The surface this nanobody covers on small nuclear ribonucleoprotein E, a fungal Sm protein, takes in a helix, several strands and their adjoining loops.

Target: MTGRGGGGGGGRRVLLPPINMIFKLLQTNSTVSIWLYEQIAIRIEGKIRGFDEFMNLVIDDAIEVGQVTKTNETETRRPLGRILLKGDNVSLIQSLSG

Starting nanobody: QVQLVESGGGLVRTGGSLRLSCAASGSDLNVLMTKWYRQAPGLQREWIATILRSGRTFYASSVEGRFTGSRENEETVYLYLNNLEPEDTAVYYCEVLTFSKIEGYWGQGTQVTVSS

Backbone model:
Amino acid sequence: MTGRGGGGGGGRRVLLPPINMIFKLLQTNSTVSIWLYEQIAIRIEGKIRGFDEFMNLVIDDAIEVGQVTKTNETETRRPLGRILLKGDNVSLIQSLSG
Amino acid sequence: QVQLVESGGGLVRTGGSLRLSCAASGSDLNVLMTKWYRQAPGLQREWIATILRSGRTFYASSVEGRFTGSRENEETVYLYLNNLEPEDTAVYYCEVLTFSKIEGYWGQGTQVTVSS
């Protein structure tokens, strides 16, 4: 796994290492973008409120974000409230602005 | 519907040890994680430890190496306080987060007093 620390500003983040990093995102109340396994049309944004060792995540203030693609010109955002994401559907967790 | 009871506090001398417990009870308890906090008089509440459902633990740097958390079962966790110092004097609280209600449940706290 290759990783790069992010500084100052939004950008692509590499896949975060295991549960210690998820704990840090929870502790800092960071907004994250969660990429879904084999689903590139949408991502989930929100704040991690809870998690377990299987990467099941409880996301607060969750938003479904439809991605801009060649065939989809407009980002869409749909509030979801508080959700549980099953860990086997999570491919990447990206800190936004942090 | 969920009740939390912290216990195990008391008065100890510097260098002493205590075992705190956090017991959750209620129907459909589905614990995600348990967190420990403490609050000394006049200070803000300080997070000190988190115990996941699996028993894996995380600690604040102020207590790492001296305090040890463990999970007995879904309802009960312990916090072992070792090498206590007067600065550890505080009311200790646990917060339980569940899969169904993630806003947390809190107990009334247990007093720990460390004398020199």
């Amino acid at each position: 796994m290759t990783g790069r620390g992010g500084g100052g500003g939004g950008g692509r983040r590499v896949l975060l290492p295991p549960i210690n990093m998820i704990f840090k995102l929870l502790q800092t109340n960071s907004t994250v973008s969660i990429w879904l396994y084999e689903q590139i049309a949408i991502r989930i944004e929100g704040k991690i409120r809870g998690f377990d060792e299987f990467m099941n995540l409880v996301i607060d203030d969750a938003i479904e974000v439809g991605q801009v693609t060649k065939t989809n010109e407009t980002e869409t955002r749909r509030p979801l409230g508080r959700i549980l994401l099953k860990g086997d559907n999570v491919s990447l967790i990206q800190s936004l602005s942090g | 519907q969920v009740q939390l009871v912290e216990s195990g506090g008391g008065l100890v001398r510097t260098g002493g040890s205590l075992r705190l417990s956090c017991a959750a009870s209620g129907s459909d308890l589905n614990v995600l994680m348990t967190k420990w906090y403490r609050q000394a008089p006049g200070l803000q509440r300080e997070w000190i430890a988190t115990i996941l459902r699996s028993g894996r633990t995380f600690y604040a740097s102020s207590v790492e190496g001296r305090f040890t958390g463990s999970r007995e079962n879904e309802e009960t966790v312990y916090l072992y306080l070792n090498n206590l110092e007067p600065e550890d004097t505080a009311v200790y609280y646990c917060e339980v987060l569940t899969f169904s209600k993630i806003e947390g449940y809190w107990g009334q706290g247990t007093q720990v007093t460390v004398s020199s």

The helix contributes I19, N20, F23 and L26, the strands R49 to D52, N56, V58, R82 and L84, and the loops E53, F54 and K86. Numbering is sequential along each chain, with no antibody scheme. Every structure and binding outcome here is computed, not measured.

The first step is S54->H in CDR2. The model cannot place the starting nanobody with confidence, so the serine has no contacts to assign. The mutation registers as a large predicted gain in affinity. H54 lies against target E53 and F54 and makes a backbone hydrogen bond with E53. The imidazole probably gives this loop a broader face to rest on than serine can. This becomes the best design so far.

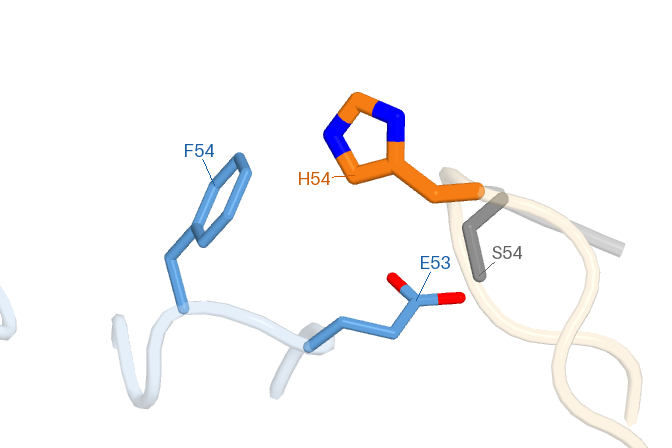
S54->H beside target E53 and F54, with the old side chain gray, the new one orange and target residues blue. Only one of the repeated predictions is pictured each time, with dashes for its possible hydrogen bonds; the text counts only contacts that most of the models share.

Next is I102->V + G104->D in CDR3. I102 rests on target V58 and R82, with a backbone hydrogen bond to R82, while G104 grazes target R49. The predicted effect on binding is favorable, and both mutations are kept. V102 now only brushes R82, and D104 only brushes R49. Elsewhere, binder R53 gains a salt bridge to target D52, though binder K35 approaches the like-charged R49. An acid near target arginines is plausible chemistry, but neither mutation can be credited alone.

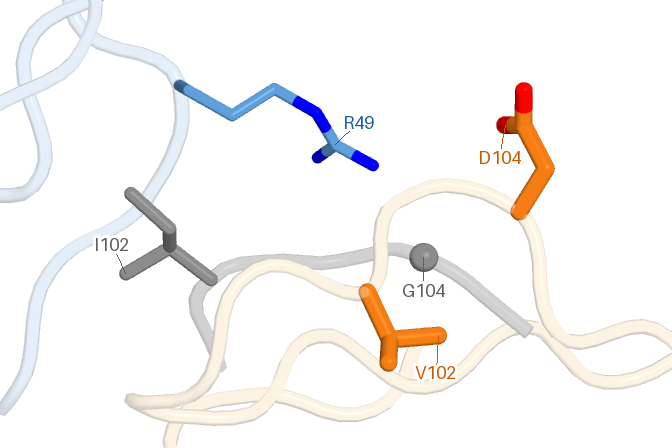
I102->V + G104->D near target R49, with the old binder superposed on the new pose.

F58->G + L97->G removes two side chains. F58, in CDR2, lies against target N20, F23 and F51, and L97, in CDR3, covers target R49 and G50. The predicted verdict is greatly reduced binding, with no reliable placement, and the pair is dropped. Lost hydrophobic contact is the likely cause, though the shares cannot be separated.

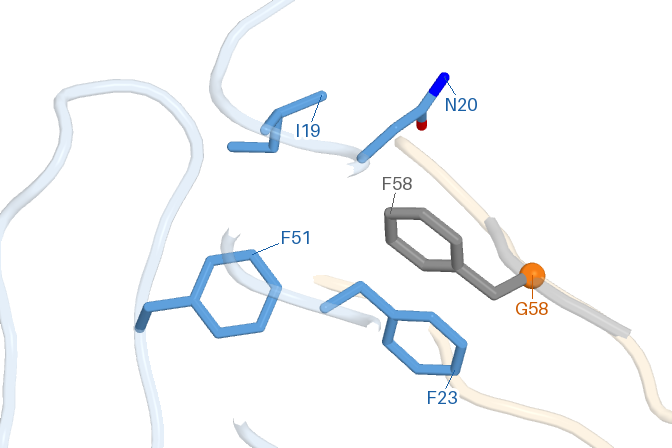
F58->G near target I19, N20, F23 and F51, with the variant superposed on the earlier pose.

L52->A + R56->K changes CDR2. L52 touches target I19, F51, D52 and E53. R56 hydrogen-bonds to target N20 and leans on E53, with a backbone hydrogen bond there too. Against the best design so far, computed binding is far worse and the pose becomes uncertain, so neither stays. Alanine may leave a gap, and lysine keeps the charge without arginine's hydrogen-bonding geometry.

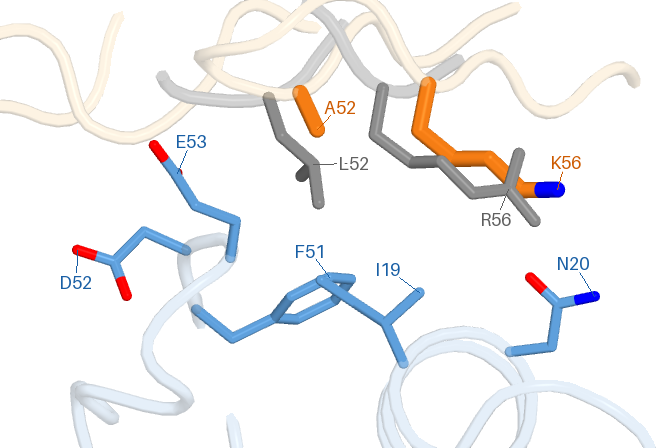
L52->A + R56->K among target I19, N20, F51, D52 and E53.

E103->R reverses a CDR3 charge that just reaches target R82. The model flags it as probably making no difference to affinity. The arginine is equally marginal against R82, suggesting that charge counts for little here. E103 stays.

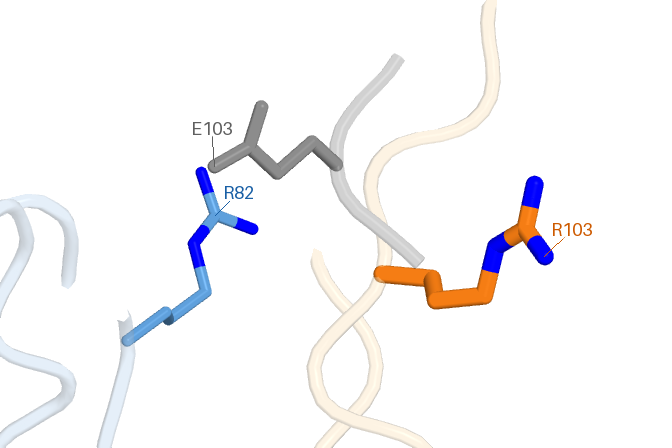
E103->R near target R82, with the old binder superposed on the new pose.

F58->I replaces the ring against target N20, F23 and F51 with a branched aliphatic chain. The predicted effect is detrimental, and F58 stays. Isoleucine touches target I19 and F23 but misses N20 and F51. Binder L32, M33 and F99 pick up contacts, while binder L52 and R53 draw back from target D52. Hydrophobicity alone seems insufficient without the ring's reach and flat shape.

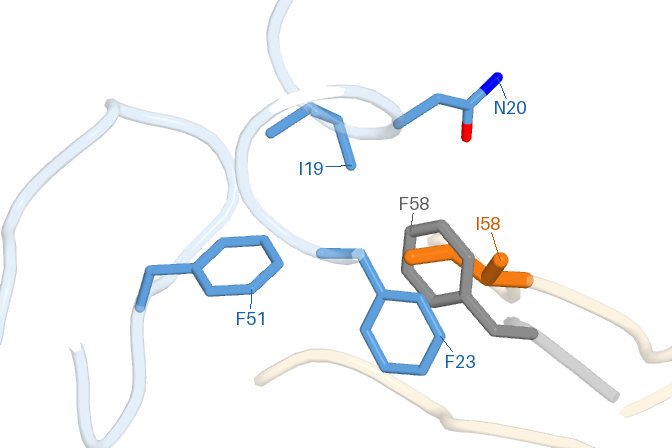
F58->I beside target I19, N20, F23 and F51.

H54->S + K101->N restores the serine in place of the histidine lying on target E53 and F54, and changes a CDR3 lysine with no lasting target contact. The verdict is reduced predicted binding, and the pair is discarded. Serine hydrogen-bonds to E53 but leaves F54, and N101 makes no stable contact. Binder G55 loses its backbone bond to E53, and binder L52 and R53 loosen from target D52. That fits the idea that histidine seats the whole loop.

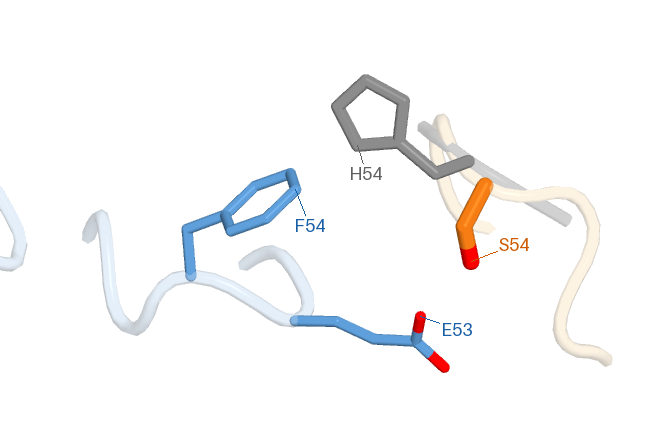
H54->S beside target E53 and F54.

L97->F enlarges the side chain over target R49 and G50. Computed binding falls below that of the best design so far, so leucine remains. The ring keeps R49 and reaches target V58 but leaves G50. Leucine probably fits this stretch of strand more closely.

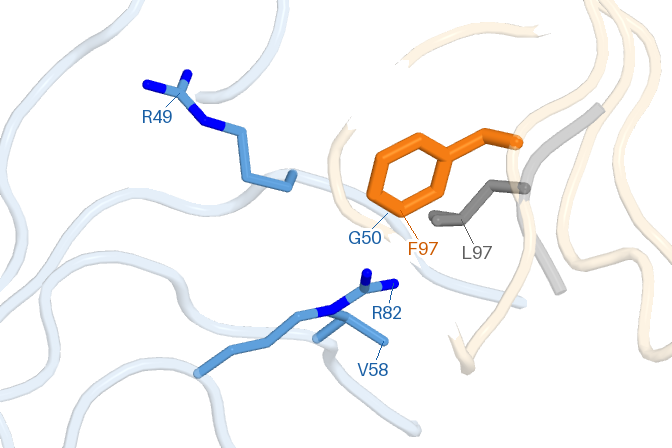
L97->F among target R49, G50, V58 and R82.

H54->S + K101->Y again takes the histidine off target E53 and F54, now with tyrosine for the noncontacting lysine. This is flagged as a large predicted loss of affinity and is not kept. Serine again bonds only to E53, CDR2 sheds the same contacts, and Y101 finds no steady partner. The contacts do not explain why this fares worse than the asparagine version.

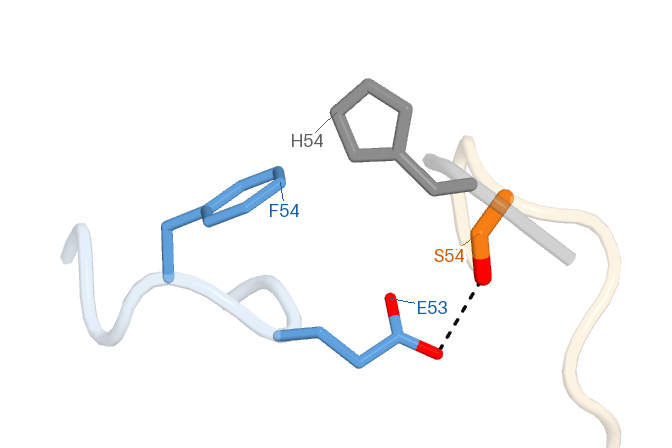
H54->S, from the pair with K101->Y, beside target E53 and F54.

In L32->P + F58->L, the CDR1 leucine lies along target G50, F51 and D52, and F58 meets target N20, F23 and F51. The predicted effect on binding is strongly detrimental, and both are dropped. Proline loses G50, and L58 retains only F23. Binder L52 also comes away from target F51, D52 and E53, although binder R53 gains a salt bridge to E53. Shorter reach at both sites, or proline's backbone constraint, may unsettle the interface.

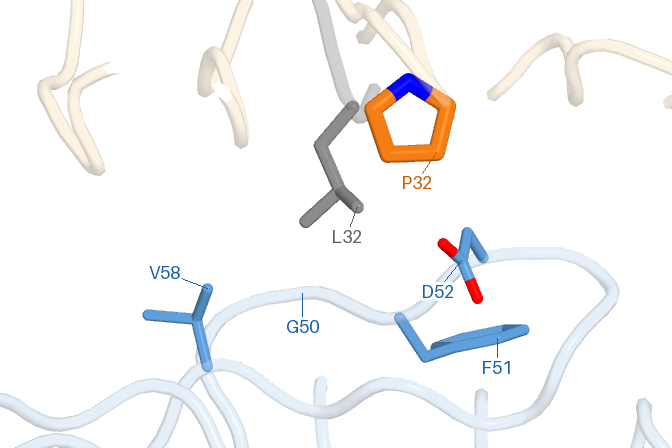
L32->P near target G50, F51, D52 and V58.

E103->D shortens the acid at the fringe of target R82. The predicted verdict is essentially unchanged binding, so E103 stays. Aspartate does form salt bridges with target R49 and R82. Exposed ion pairs may barely repay the cost of displacing water.

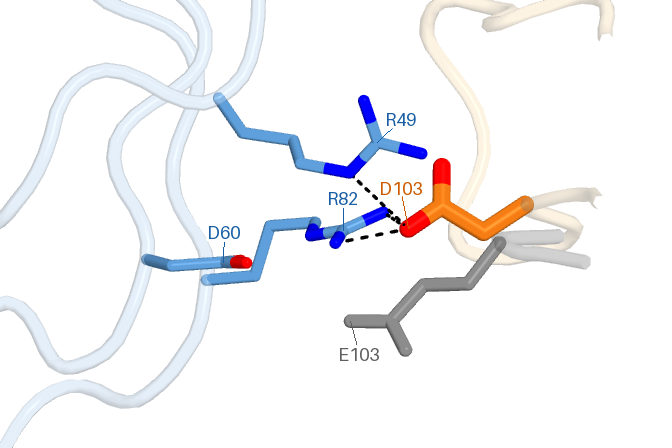
E103->D near target R49, D60 and R82.

L52->Y puts an aromatic ring where leucine meets target I19, F51, D52 and E53. Computed binding is far below that of the best design so far, with no dependable pose, and L52 is retained. Tyrosine is probably too bulky for a position so surrounded by target residues.

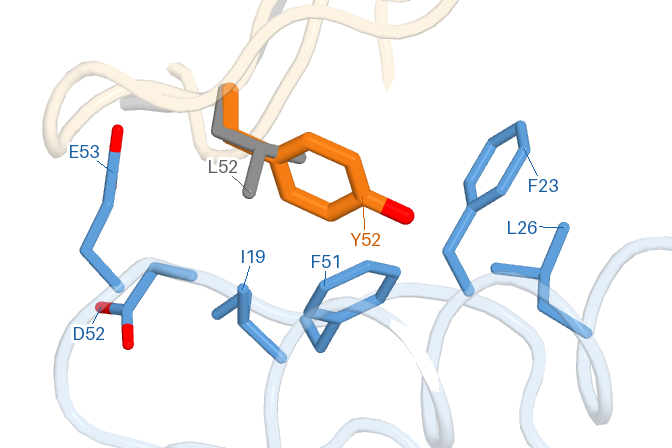
L52->Y among target I19, F23, L26, F51, D52 and E53, with the variant superposed on the earlier pose.

R53->T + F58->P replaces the arginine salt-bridged to target D52 and the ring against target N20, F23 and F51. The model flags a large expected loss of affinity and cannot settle on a placement, so neither is kept. Threonine cannot supply the charge, and proline lacks the ring's reach and may distort the backbone. Either could be responsible.

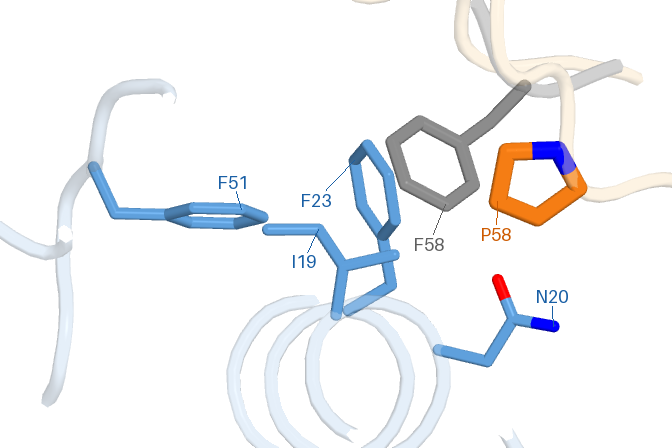
F58->P near target I19, N20, F23 and F51.

L32->Y + L97->S changes two leucines, the first along target G50, F51 and D52, the second over target R49 and G50. The effect on predicted binding is severely unfavorable, the pose is unresolved, and both leucines stay. Tyrosine may crowd the strand, while serine offers it little nonpolar surface.

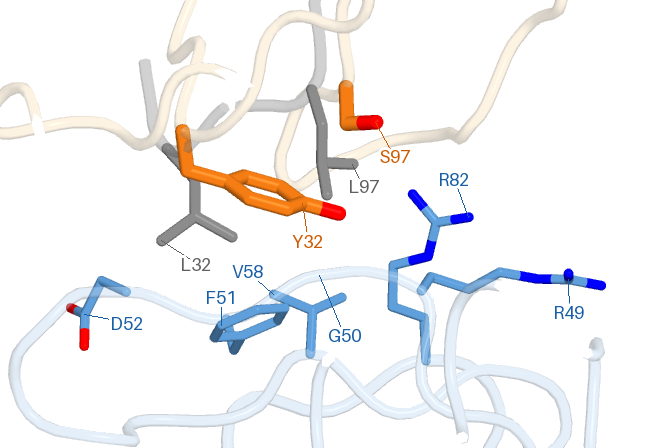
L32->Y + L97->S among target R49, G50, F51, D52, V58 and R82.

R56->G + L97->W alters the arginine engaging target N20 and E53, and the leucine over target R49 and G50. The predicted verdict is much weaker binding, and the pair is set aside. Glycine keeps the backbone bond to E53 but loses N20. Tryptophan meets target R49, V58 and R82 and, like phenylalanine, leaves G50. Binder E95 also loses its salt bridge to R49. The bulky ring may push neighbors aside, though the missing arginine could matter as much.

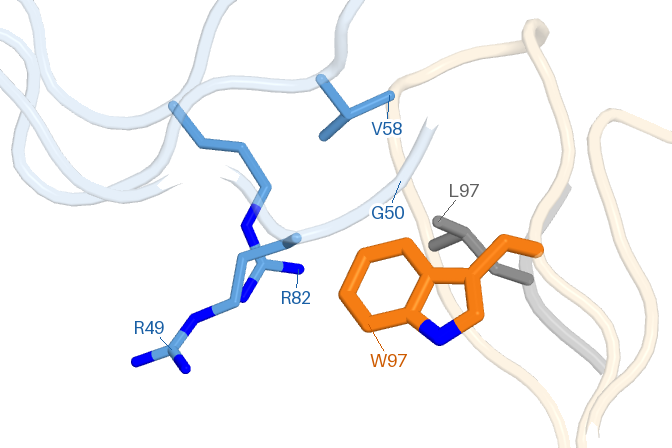
L97->W among target R49, G50, V58 and R82.

D28->N + F99->E changes a CDR1 aspartate with no persistent contact and a CDR3 ring resting on target L84. Computed binding improves on the best design so far, and both mutations carry forward. N28 remains out of contact. E99 keeps L84 and adds a salt bridge to target K86, despite the like-charged target D52 nearby. Binder L32 gains target V58, and binder M33 gains target F51. The salt bridge is the likelier explanation, but a contribution from N28 cannot be excluded.

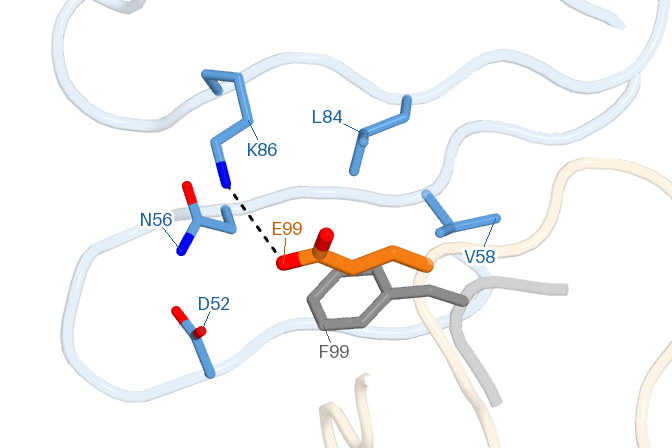
F99->E among target D52, N56, V58, L84 and K86.

L52->Q + R53->G changes adjacent CDR2 residues. L52 now lies against target F51, D52 and E53, while R53 salt-bridges D52 and has a backbone hydrogen bond with E53. The flag here is a large predicted affinity loss, with no trustworthy pose, and the pair is dropped. Glutamine brings a polar amide into a leucine's place and glycine removes the charge, so both plausibly contribute.

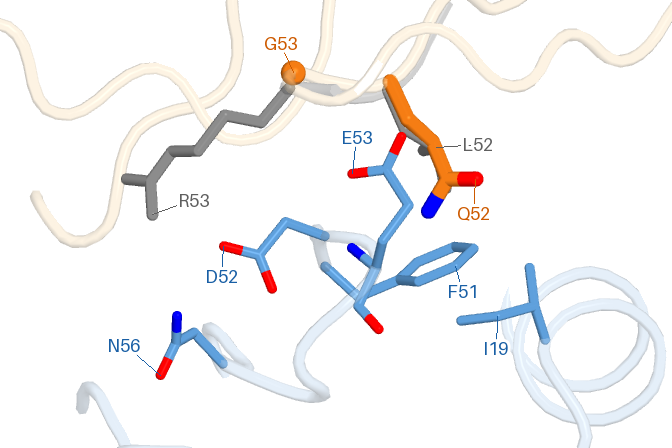
L52->Q + R53->G near target I19, F51, D52, E53 and N56, with the variant superposed on the earlier pose.

E99->Y replaces the glutamate that touches target L84, pairs with K86 and sits near D52. The predicted effect on binding is unfavorable, so E99 stays. Tyrosine hydrogen-bonds to D52 and lies against it, L84 and target N56, but gives up K86. Binder R53 also loses its salt bridge to D52 and its backbone bond to target E53. The new contacts apparently do not make up for those ion pairs.

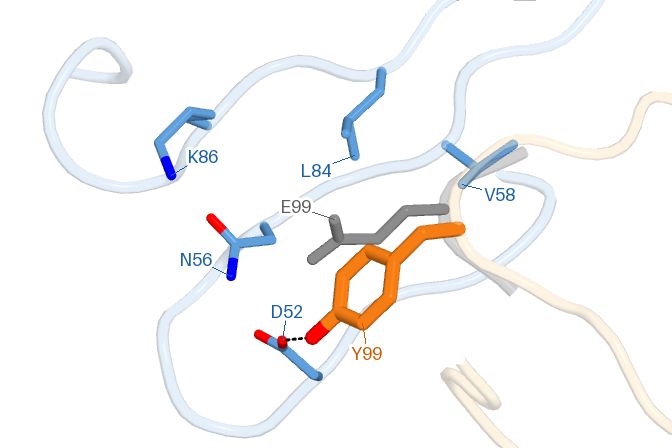
E99->Y among target D52, N56, V58, L84 and K86.

The best design overall carries D28->N + S54->H + F99->E + I102->V + G104->D. Its predicted binding is far better than the starting nanobody's, and its interface is modelled with confidence.

Final nanobody: QVQLVESGGGLVRTGGSLRLSCAASGSNLNVLMTKWYRQAPGLQREWIATILRHGRTFYASSVEGRFTGSRENEETVYLYLNNLEPEDTAVYYCEVLTESKVEDYWGQGTQVTVSS

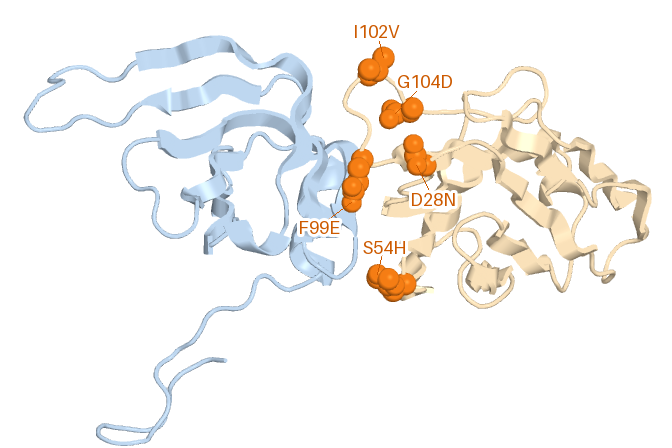
The final complex, with the target pale blue, the binder pale orange and side chains that differ from the start as orange spheres.

The predictions favor a binder whose CDR2 fits closely around target F51 to F54 and reaches the helix. Single mutations support histidine at binder position 54 against target E53 and F54, leucine over tyrosine at 52, and phenylalanine over isoleucine at 58, facing target I19, N20 and F23. Binder R53 and R56 supply polar bonds to target D52, E53 and N20, though they are only ever changed in pairs. Binder W47 adds framework contact with F23.

Along the target strands, the model prefers medium-sized aliphatic side chains: L97 against R49 and, on paired evidence only, L32 across G50 to D52 and V58. It also favors acids facing the target's basic residues. Binder E99 pairs with K86, and in the final model binder E95 pairs with R49 and D104 with both R49 and R82, although those last two acids are never tested alone.

The predictions argue against aromatic bulk at binder positions 52 and 97, against losing the ring at 54 or 58, and against variants that strip central side chains down to glycine, alanine or serine. They also give no reward for added contacts as such, since new salt bridges at peripheral position 103 leave computed binding about where it was.